The surface to be bound on this DUF4189 domain-containing protein from Nocardia poses a mixed chemical problem. Its strands present aromatic side chains to be covered and backbone groups to be hydrogen-bonded, while charges of both signs lie close by and need either a partner or access to water.

Target sequence: MKKLTTTVLRVTLTAAIAGTLLGVSAGPAAADQDKWGAIAYSPSTGATGGARNYSTKARAERVAVDTCDKSDCRVMLNFVNKCGAVARASDNSWSWGRGPTRADATANAIGAATGRNPQIKQSVCTD

Starting minibinder: MKYYKLYIEKYYGNWELLLSSDEDDEDGPIIIFATKSYEKAYKQYLKYKPLTVEEMREYFGFR

In silico complex, binder last:
Amino acid sequence: MKKLTTTVLRVTLTAAIAGTLLGVSAGPAAADQDKWGAIAYSPSTGATGGARNYSTKARAERVAVDTCDKSDCRVMLNFVNKCGAVARASDNSWSWGRGPTRADATANAIGAATGRNPQIKQSVCTD
Amino acid sequence: MKYYKLYIEKYYGNWELLLSSDEDDEDGPIIIFATKSYEKAYKQYLKYKPLTVEEMREYFGFR
């Protein structure tokens, strides 16, 4: 198994070179690209905003703040290639969670709450 | 992540527990917990302060 990688360039060299399109650089586009999300909140109003599927953390965060659309909005969490959620309890405390699924992220956000009756205010998943 | 800072800040009436790391220097810190009660924020701070860098990275889902 130490032959450099059996599936590398050599395979593409043989097949009607058009086949090089099969093995070479094409692979990374969909599966390997990071997709960022973020959730912002407004402490004074309780508004939230979410962003998903941005190539950088910074862009996801800016979009989340813009979507939240209040003067005091700021990012509560960011995440990559997964889901995030934020919850607010009846004492107005906020908590958040991340997870590979929306169910996991929301359960984690609720489980992190220290107040009564935590409610999901926003959840976002990347593709 | 090589280091992190965990701290409490008041922002528009909320006490926020913030996490900053060398991976967030461009984007700023994230808020792990926010509450109207300083005591609750401080309890959360004490809960997470002992985490190692690796535990912090894994717990909060940093890459």
């Amino acid at each position: 198994m130490k032959k450099l990688t059996t599936t590398v360039l050599r395979v593409t060299l043989t097949a009607a070179i058009a086949g090089t399109l099969l093995g070479v650089s094409a692979g990374p586009a969909a599966a390997d690209q990071d997709k960022w999300g973020a959730i912002a909140y407004s402490p004074s109003t309780g508004a939230t905003g979410g962003a998903r599927n941005y190539s950088t953390k910074a862009r996801a965060e800016r979009v989340a703040v813009d979507t939240c659309d209040k003067s005091d909005c700021r990012v509560m969490l960011n995440f990559v290639n997964k889901c995030g959620a934020v919850a607010r309890a009846s004492d107005n405390s906020w908590s958040w969670g991340r997870g590979p699924t929306r169910a996991d992220a929301t359960a984690n956000a609720i489980g992190a709450a220290t107040g009564r009756n935590p409610q999901i205010k926003q959840s976002v998943c990347t593709d | 992540m090589k280091y992190y800072k965990l701290y409490i800040e008041k922002y528009y009436g909320n006490w926020e527990l913030l996490l900053s790391s060398d991976e967030d220097d461009e984007d700023g810190p994230i808020i792990i917990f926010a509450t109207k009660s300083y005591e609750k924020a401080y309890k959360q701070y004490l809960k997470y302060k002992p985490l190692t860098v690796e535990e912090m990275r894994e717990y909060f889902g940093f890459r």

All structures and effects on binding described here are computed, and none has been measured.

In the starting complex, the binder's third strand makes backbone hydrogen bonds with the target's Met76 and Trp94. The hairpin formed by its first two strands covers the target's Tyr41, Pro43, Asp72 and Arg74, and its second helix reaches the target's Trp96 and Arg98. Each trial is compared with the reference, meaning the best design so far, which is initially this one.

## Trial 1: Asn14Lys

The binder's Asn14, on the second strand, hydrogen-bonds to the target's Tyr41 and rests against its Pro43. Once Asn14Lys is in the sequence, affinity is predicted to be lower, and the edit is dropped. The variant has no reliable modelled placement, so it is only an inference that a long, charged lysine fits poorly where the compact amide sat.

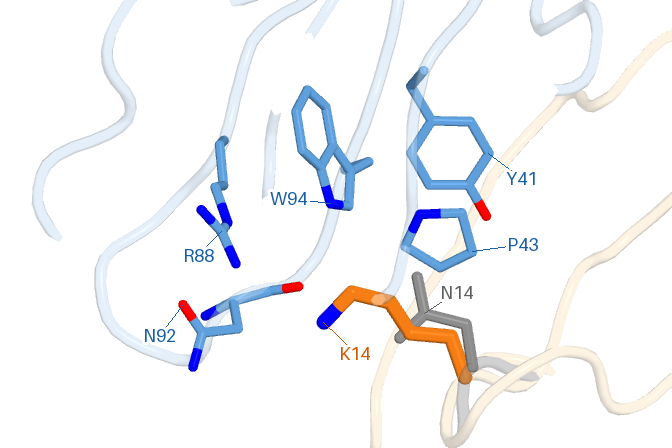
Asn14Lys overlaid on the reference pose near target Tyr41, Pro43 and Trp94, with the old side chain gray, the new one orange and target residues blue. In every panel, a dashed line is a polar contact in that particular model; the discussion ignores those that don't recur across predictions.

## Trial 2: Tyr12Asn + Asp24Arg + Phe60Asp

In the binder, Tyr12 at the hairpin turn lies against target Pro43 and Asp72, and loop residue Asp24 grazes target Lys57. Phe60, on the second helix, meets target Trp96 while its backbone bonds to target Arg98. Bearing these substitutions, the binder is expected to bind less strongly, so the reference stands. The new pose is uncertain. Trading two rings for small polar groups plausibly sacrifices nonpolar contact, but no single edit can be blamed.

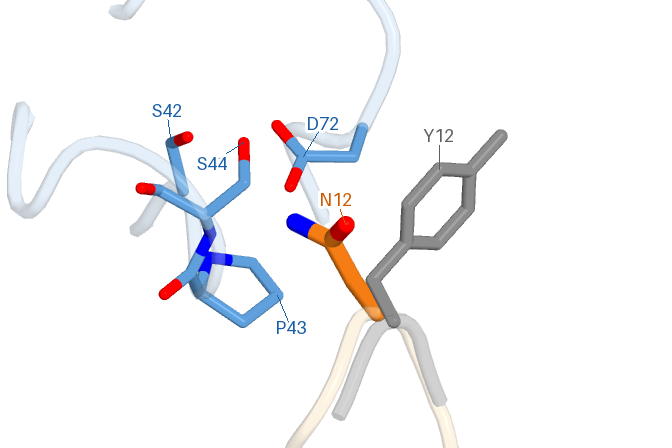
Tyr12Asn overlaid on the reference pose, beside target Pro43, Ser44 and Asp72.

## Trial 3: Gly28Ile

Gly28 sits in the binder's acidic loop before the third strand and makes no lasting contact with the target. With Gly28Ile introduced, predicted affinity rises sharply, and this design becomes the reference. The isoleucine only brushes target Glu61, and binder Asp27 stops resting against target Lys57. These contacts hardly explain so large a gain; replacing a flexible glycine may restrict the loop to a useful shape.

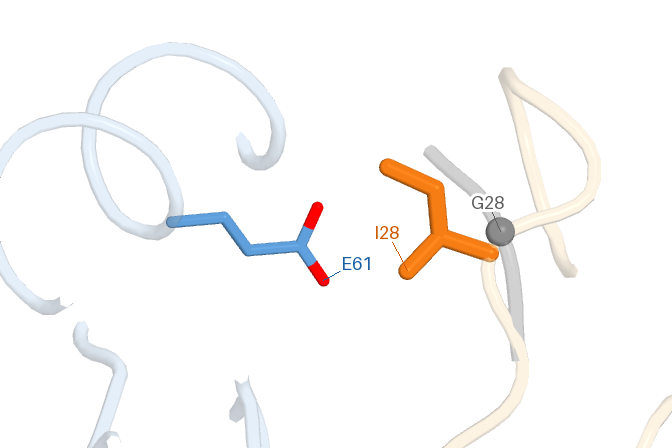
Gly28Ile beside target Glu61.

## Trial 4: Tyr11Phe + Glu26Asp + Ala34Ile

The binder's first-strand Tyr11 lies across target Pro43, Asp72 and Arg74, hydrogen-bonding to the Asp72 backbone. Its loop residue Glu26 has no regular partner, and its third-strand Ala34 nestles against target Tyr41 and Trp94, pairing with the latter's backbone. Once all three edits are in the sequence, computed affinity is much lower, and they are discarded. No dependable pose emerges. The missing tyrosine hydroxyl or crowding by isoleucine could be responsible, but the trial does not separate the edits.

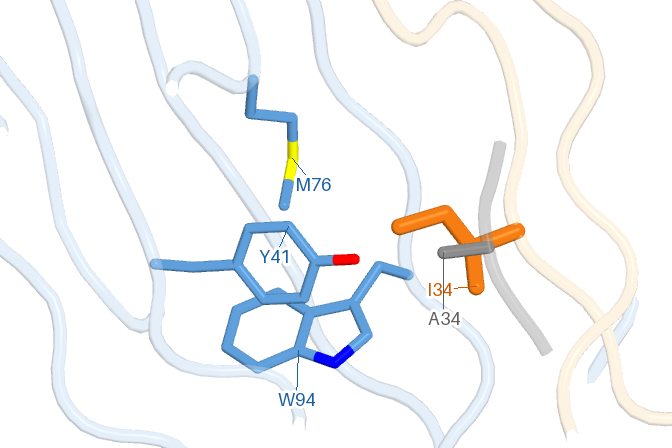
Ala34Ile with target Tyr41, Met76 and Trp94.

## Trial 5: Phe60Leu

The binder's Phe60 leans on target Trp96 and hydrogen-bonds through its backbone to target Arg98. Bearing Phe60Leu, the binder is predicted to bind more strongly, and the edit joins Gly28Ile in the reference. Leucine keeps both interactions. The binder's terminal Arg63 now also settles against target Trp96 and bonds to the backbones of that residue and Arg98. A smaller side chain that is still hydrophobic may give the tail room to approach.

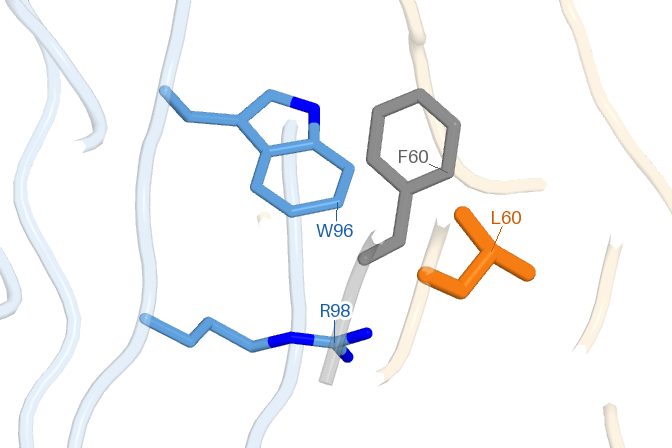
Phe60Leu with target Trp96 and Arg98.

## Trial 6: Tyr4Met + Tyr11Trp + Asn14Thr

On the binder's hairpin, Tyr4 has no persistent target contact, Tyr11 covers target Pro43, Asp72 and Arg74, and Asn14 engages target Tyr41 and Pro43. With these edits introduced, modelled affinity falls steeply, and none is kept. Tryptophan retains the tyrosine's contacts, whereas threonine touches Pro43 but loses the hydrogen bond to Tyr41. Binder Tyr12 also leaves Pro43, and binder Glu23 and Asp24 release target Lys57. The hairpin seems to fit less well, though each edit's share is unknown.

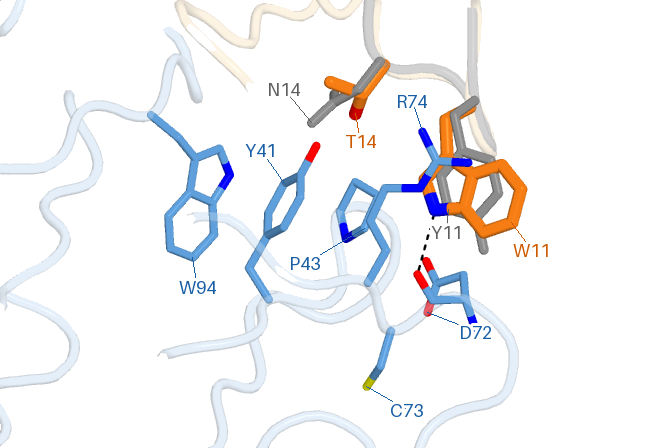
Tyr11Trp + Asn14Thr with target Tyr41, Pro43, Asp72 and Arg74.

## Trial 7: Asp27Pro

In the current reference, the binder's loop residue Asp27 has no stable hold on the target. Once Asp27Pro is in the sequence, affinity is expected to be lower, so aspartate stays. Proline finds no partner either, while binder Glu23 loses its backbone bond to target Lys57 and binder Arg63 comes away from target Trp96. Proline may impose a backbone geometry that disturbs contacts elsewhere.

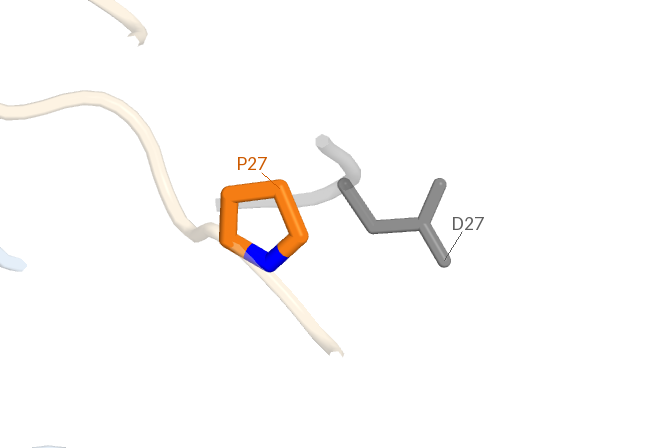
Asp27Pro, with the reference binder overlaid on the new pose and no target residue near enough to draw.

## Trial 8: Tyr11Trp

Here the binder's Tyr11, which spans target Pro43, Asp72 and Arg74, changes alone. Bearing Tyr11Trp, the binder is computed to bind much less strongly, and the reference is unchanged. The indole keeps those contacts, including the bond to the Asp72 backbone. Binder Glu16 gains contact with target Tyr41, but binder Tyr12 and Ile30 part from target Pro43 and Leu77, respectively. The larger ring probably displaces its neighbours, and this edit is enough for a large loss without its companions from trial 6.

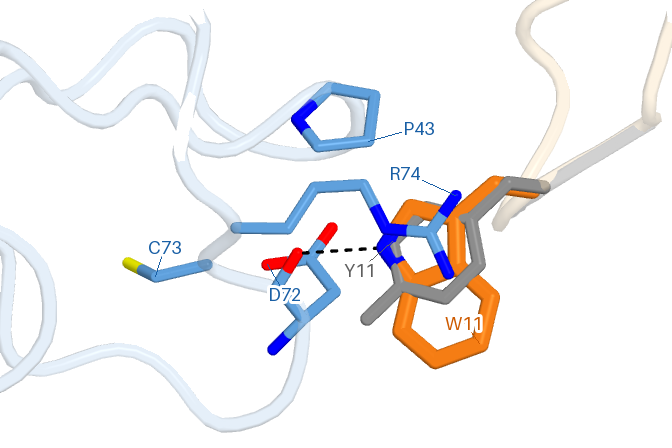
Tyr11Trp with target Pro43, Asp72 and Arg74.

## Trial 9: Tyr11Glu + Glu16Gln + Ile28Asp

Binder Tyr11 sits against target Pro43, Asp72 and Arg74, and second-strand Glu16 hydrogen-bonds to target Tyr41 and forms a salt bridge with Arg74. Binder Ile28 now rests on target Glu61 and Val75. With the three edits introduced, predicted affinity drops greatly, and they are set aside. The variant cannot be placed with confidence. New carboxylates near the target's Asp72 and Glu61 could be repelled, and glutamine cannot preserve the salt bridge, so any of the edits might contribute.

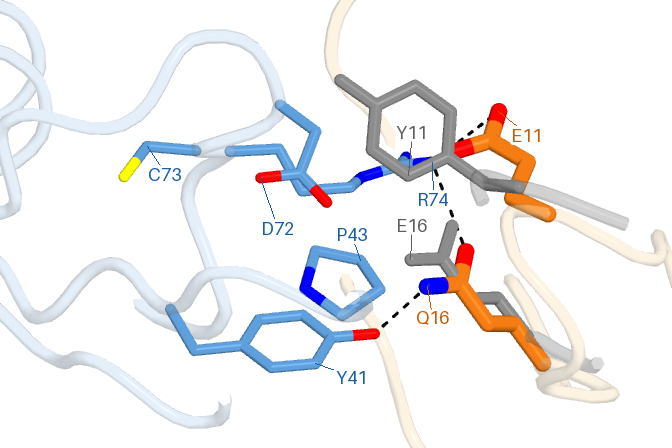
Tyr11Glu + Glu16Gln with target Tyr41, Pro43, Asp72 and Arg74.

## Trial 10: Lys36Asp

The binder's Lys36, in the loop after the third strand, lies along target Asn92. Once Lys36Asp is in the sequence, modelled affinity is lower, and lysine is retained. Aspartate only skims target Asp91 and Asn92, and binder Ile30 loses touch with target Leu77. Shorter reach is a likely cause, perhaps along with the loss of positive charge near Asp91.

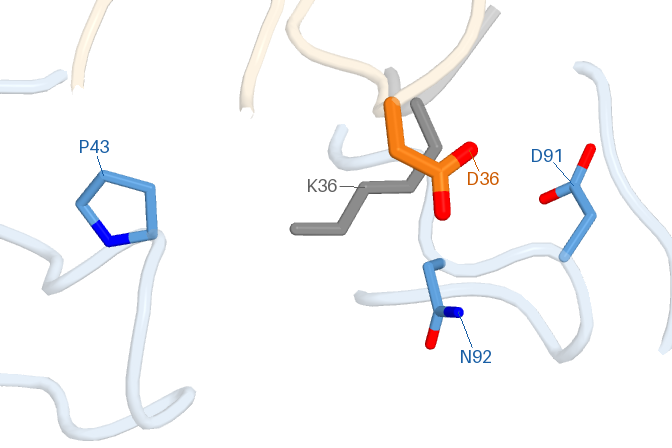
Lys36Asp with target Pro43, Asp91 and Asn92.

## Trial 11: Lys40Tyr

Lys40, on the binder's first helix, forms a salt bridge with target Asp91. Bearing Lys40Tyr, the binder is predicted to bind far less strongly, and the edit is rejected. Tyrosine lies against target Thr114 instead. Among other rearrangements, binder Asn14 leaves target Tyr41 and Pro43 for the backbone of target Asn92. The new contacts apparently cannot repay the lost charge pair and the disturbed hairpin.

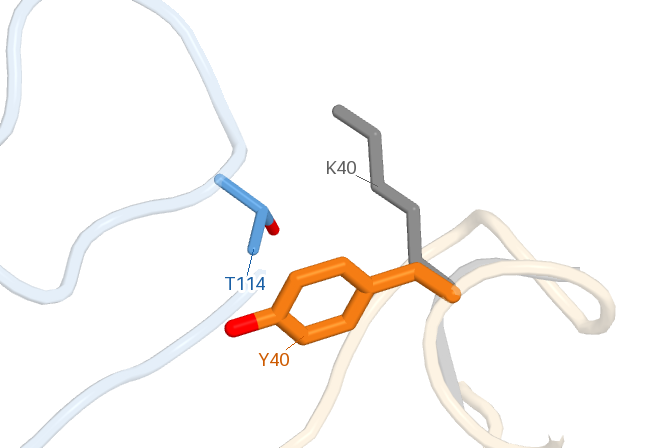
Lys40Tyr near target Thr114, with the reference binder overlaid on the new pose.

## Trial 12: Lys36Ser

This edit gives the binder a small, neutral residue where Lys36 meets target Asn92. With Lys36Ser introduced, computed affinity falls sharply, so the reference holds. Serine makes only glancing contact with target Asp91, and binder Tyr12, Asp24 and Ile28 lose their respective interactions with target Pro43, Lys57 and Val75. Since serine and aspartate both do worse, repulsion alone cannot be the explanation; lysine's length or positive charge probably helps seat the binder.

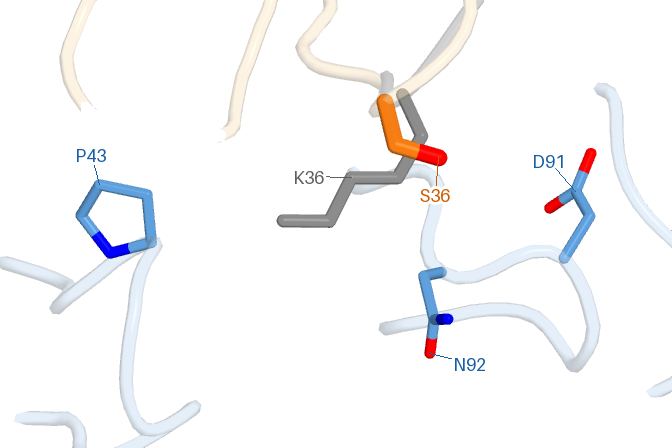
Lys36Ser with target Pro43, Asp91 and Asn92.

## Trial 13: Glu16Asp

The carboxylate of binder Glu16 links target Tyr41 and Arg74. Once Glu16Asp is in the sequence, affinity is predicted to be much lower, and glutamate remains. Aspartate preserves both the hydrogen bond and the salt bridge, although binder Asp24 loses its pairing with target Lys57. The contacts leave the size of the drop unexplained. Reaching the same partners with one less methylene may strain the fit.

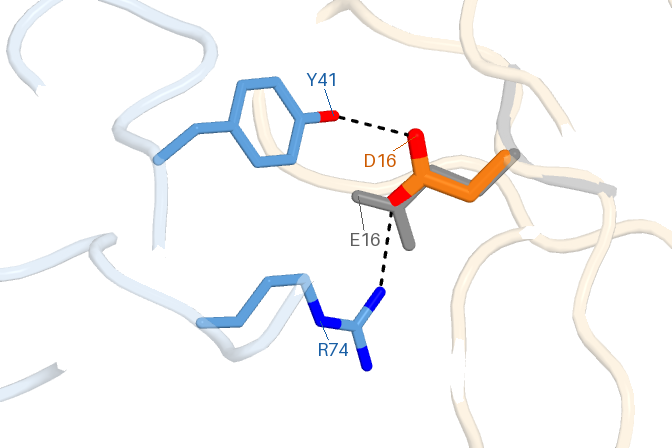
Glu16Asp with target Tyr41 and Arg74.

## Trial 14: Tyr12Arg

At the binder's hairpin turn, Tyr12 covers target Pro43 and Asp72. Bearing Tyr12Arg, the binder is expected to bind much more weakly, and the edit is not carried forward. Arginine touches the same residues without gaining a salt bridge to Asp72, and binder Ile30 slips off target Leu77. The contacts say little about why, but an aromatic face may suit the proline ring better than a flexible, charged chain does.

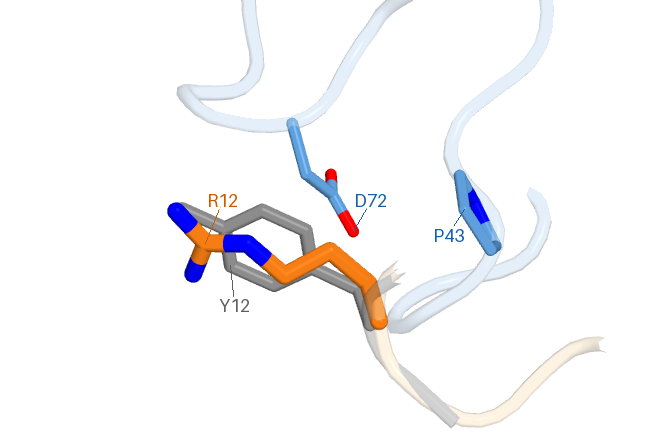
Tyr12Arg with target Pro43 and Asp72.

## Trial 15: Arg63Gln

The binder's Arg63 lies against target Trp96 and Ala112 and bonds to the target backbone at Trp96 and Arg98. With Arg63Gln introduced, predicted affinity falls, and arginine stays. Only the backbone-to-backbone bond with Arg98 survives. Glutamine presumably lacks the reach and the broad guanidinium group that support the other contacts.

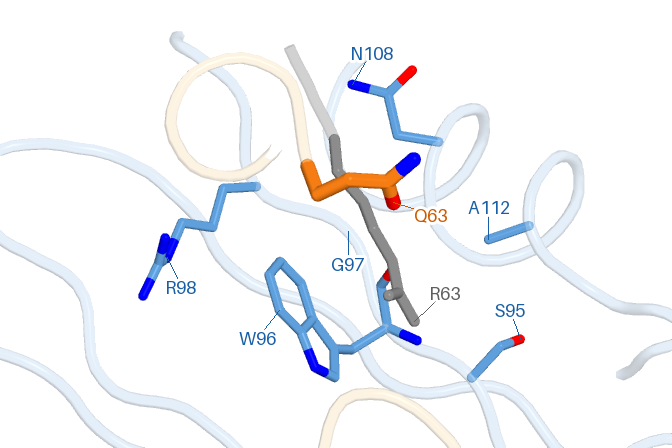
Arg63Gln with target Trp96, Arg98 and Ala112.

## Trial 16: Arg63Tyr

A ring now replaces the same binder arginine, with its contacts to target Trp96, Arg98 and Ala112. Once Arg63Tyr is in the sequence, computed affinity is lower, leaving the reference in place. Tyrosine just grazes Arg98. Binder Ile32 gains a backbone bond to Trp96, while binder Ile30 loses contact with it. Bulk alone does not seem to replace arginine's flexibility and hydrogen bonding.

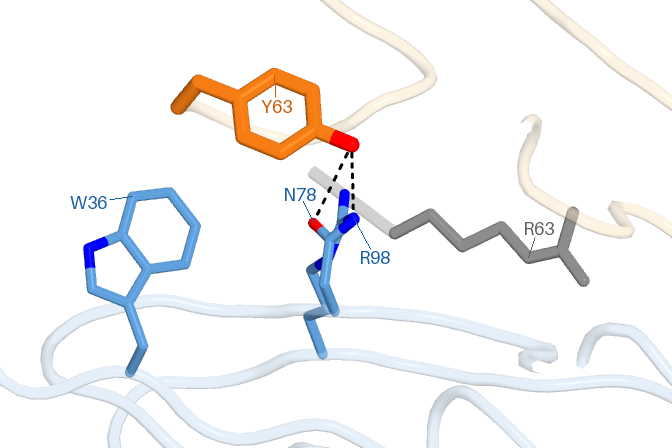
Arg63Tyr near target Trp36, Asn78 and Arg98, with the reference binder overlaid on the new pose.

## Trial 17: Tyr12Phe + Tyr38Phe + Val53Lys

Binder Tyr12 rests on target Pro43 and Asp72, whereas Tyr38 and Val53, on the binder's first and second helices, have no sustained target contact. Bearing these substitutions, the binder is predicted to bind more strongly, and it becomes the reference. Phe12 keeps the old contacts and adds target Ser44. The pose also shifts: binder Glu16 and Tyr59 settle against target Tyr41 and Trp96, respectively, and the backbone of binder Glu58 bonds to target Arg98. Binder Glu23 and Asp24 let go of target Lys57, and binder Ile30 leaves target Leu77, so those contacts appear dispensable. Keeping a ring at position 12 may matter, but the helix edits could act indirectly, and the gain belongs to the set.

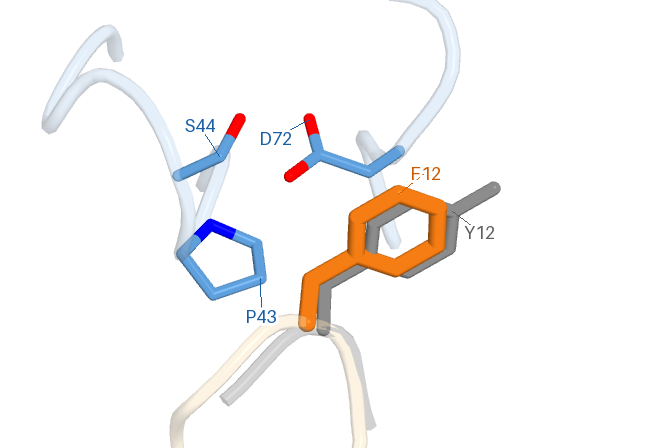
Tyr12Phe with target Pro43, Ser44 and Asp72.

## What the target asks of a binder

The best design carries Tyr12Phe + Gly28Ile + Tyr38Phe + Val53Lys + Phe60Leu. Its interface is modelled with confidence, and it is predicted to bind far better than the starting design.

Final sequence: MKYYKLYIEKYFGNWELLLSSDEDDEDIPIIIFATKSFEKAYKQYLKYKPLTKEEMREYLGFR

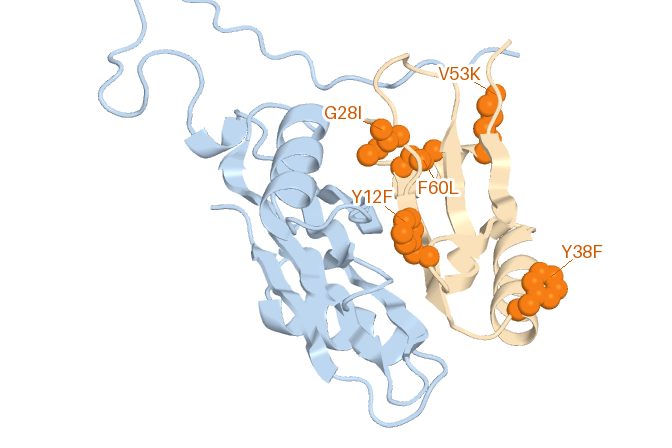
The whole final complex, with the target pale blue, the binder pale orange and side chains that differ from the start as orange spheres.

The predictions favor a binder strand that pairs with the target backbone, here through Ile31 to target Met76 and Ala34 to target Trp94, with both nonpolar side chains against target Tyr41. On the adjoining hairpin they favor tyrosine at binder position 11, a phenylalanine or tyrosine ring at 12 over target Pro43, and asparagine at 14 to bond with target Tyr41. Position 16 does best with the full length of glutamate, which joins binder Glu9 in pairing with target Arg74.

Around this core, the predictions favor lysines at binder positions 36 and 40, facing target Asn92 and Asp91, along with isoleucine over glycine at 28, leucine over phenylalanine at 60, and arginine at 63. The partners of the last two depend on the pose. In the final complex, the Leu60 backbone bonds to target Lys57 and Asn78, Arg63 meets target Asp34 and Val80, and binder Tyr59 covers target Trp96.

The predictions argue against enlarging binder position 11 to tryptophan, putting a long cation at 12 or 14, shortening 16 or 36, placing proline at 27, and giving up the basic side chain at 40 or 63. Even an edit that keeps its local contacts can carry a large predicted cost, so size and reach need matching as carefully as charge.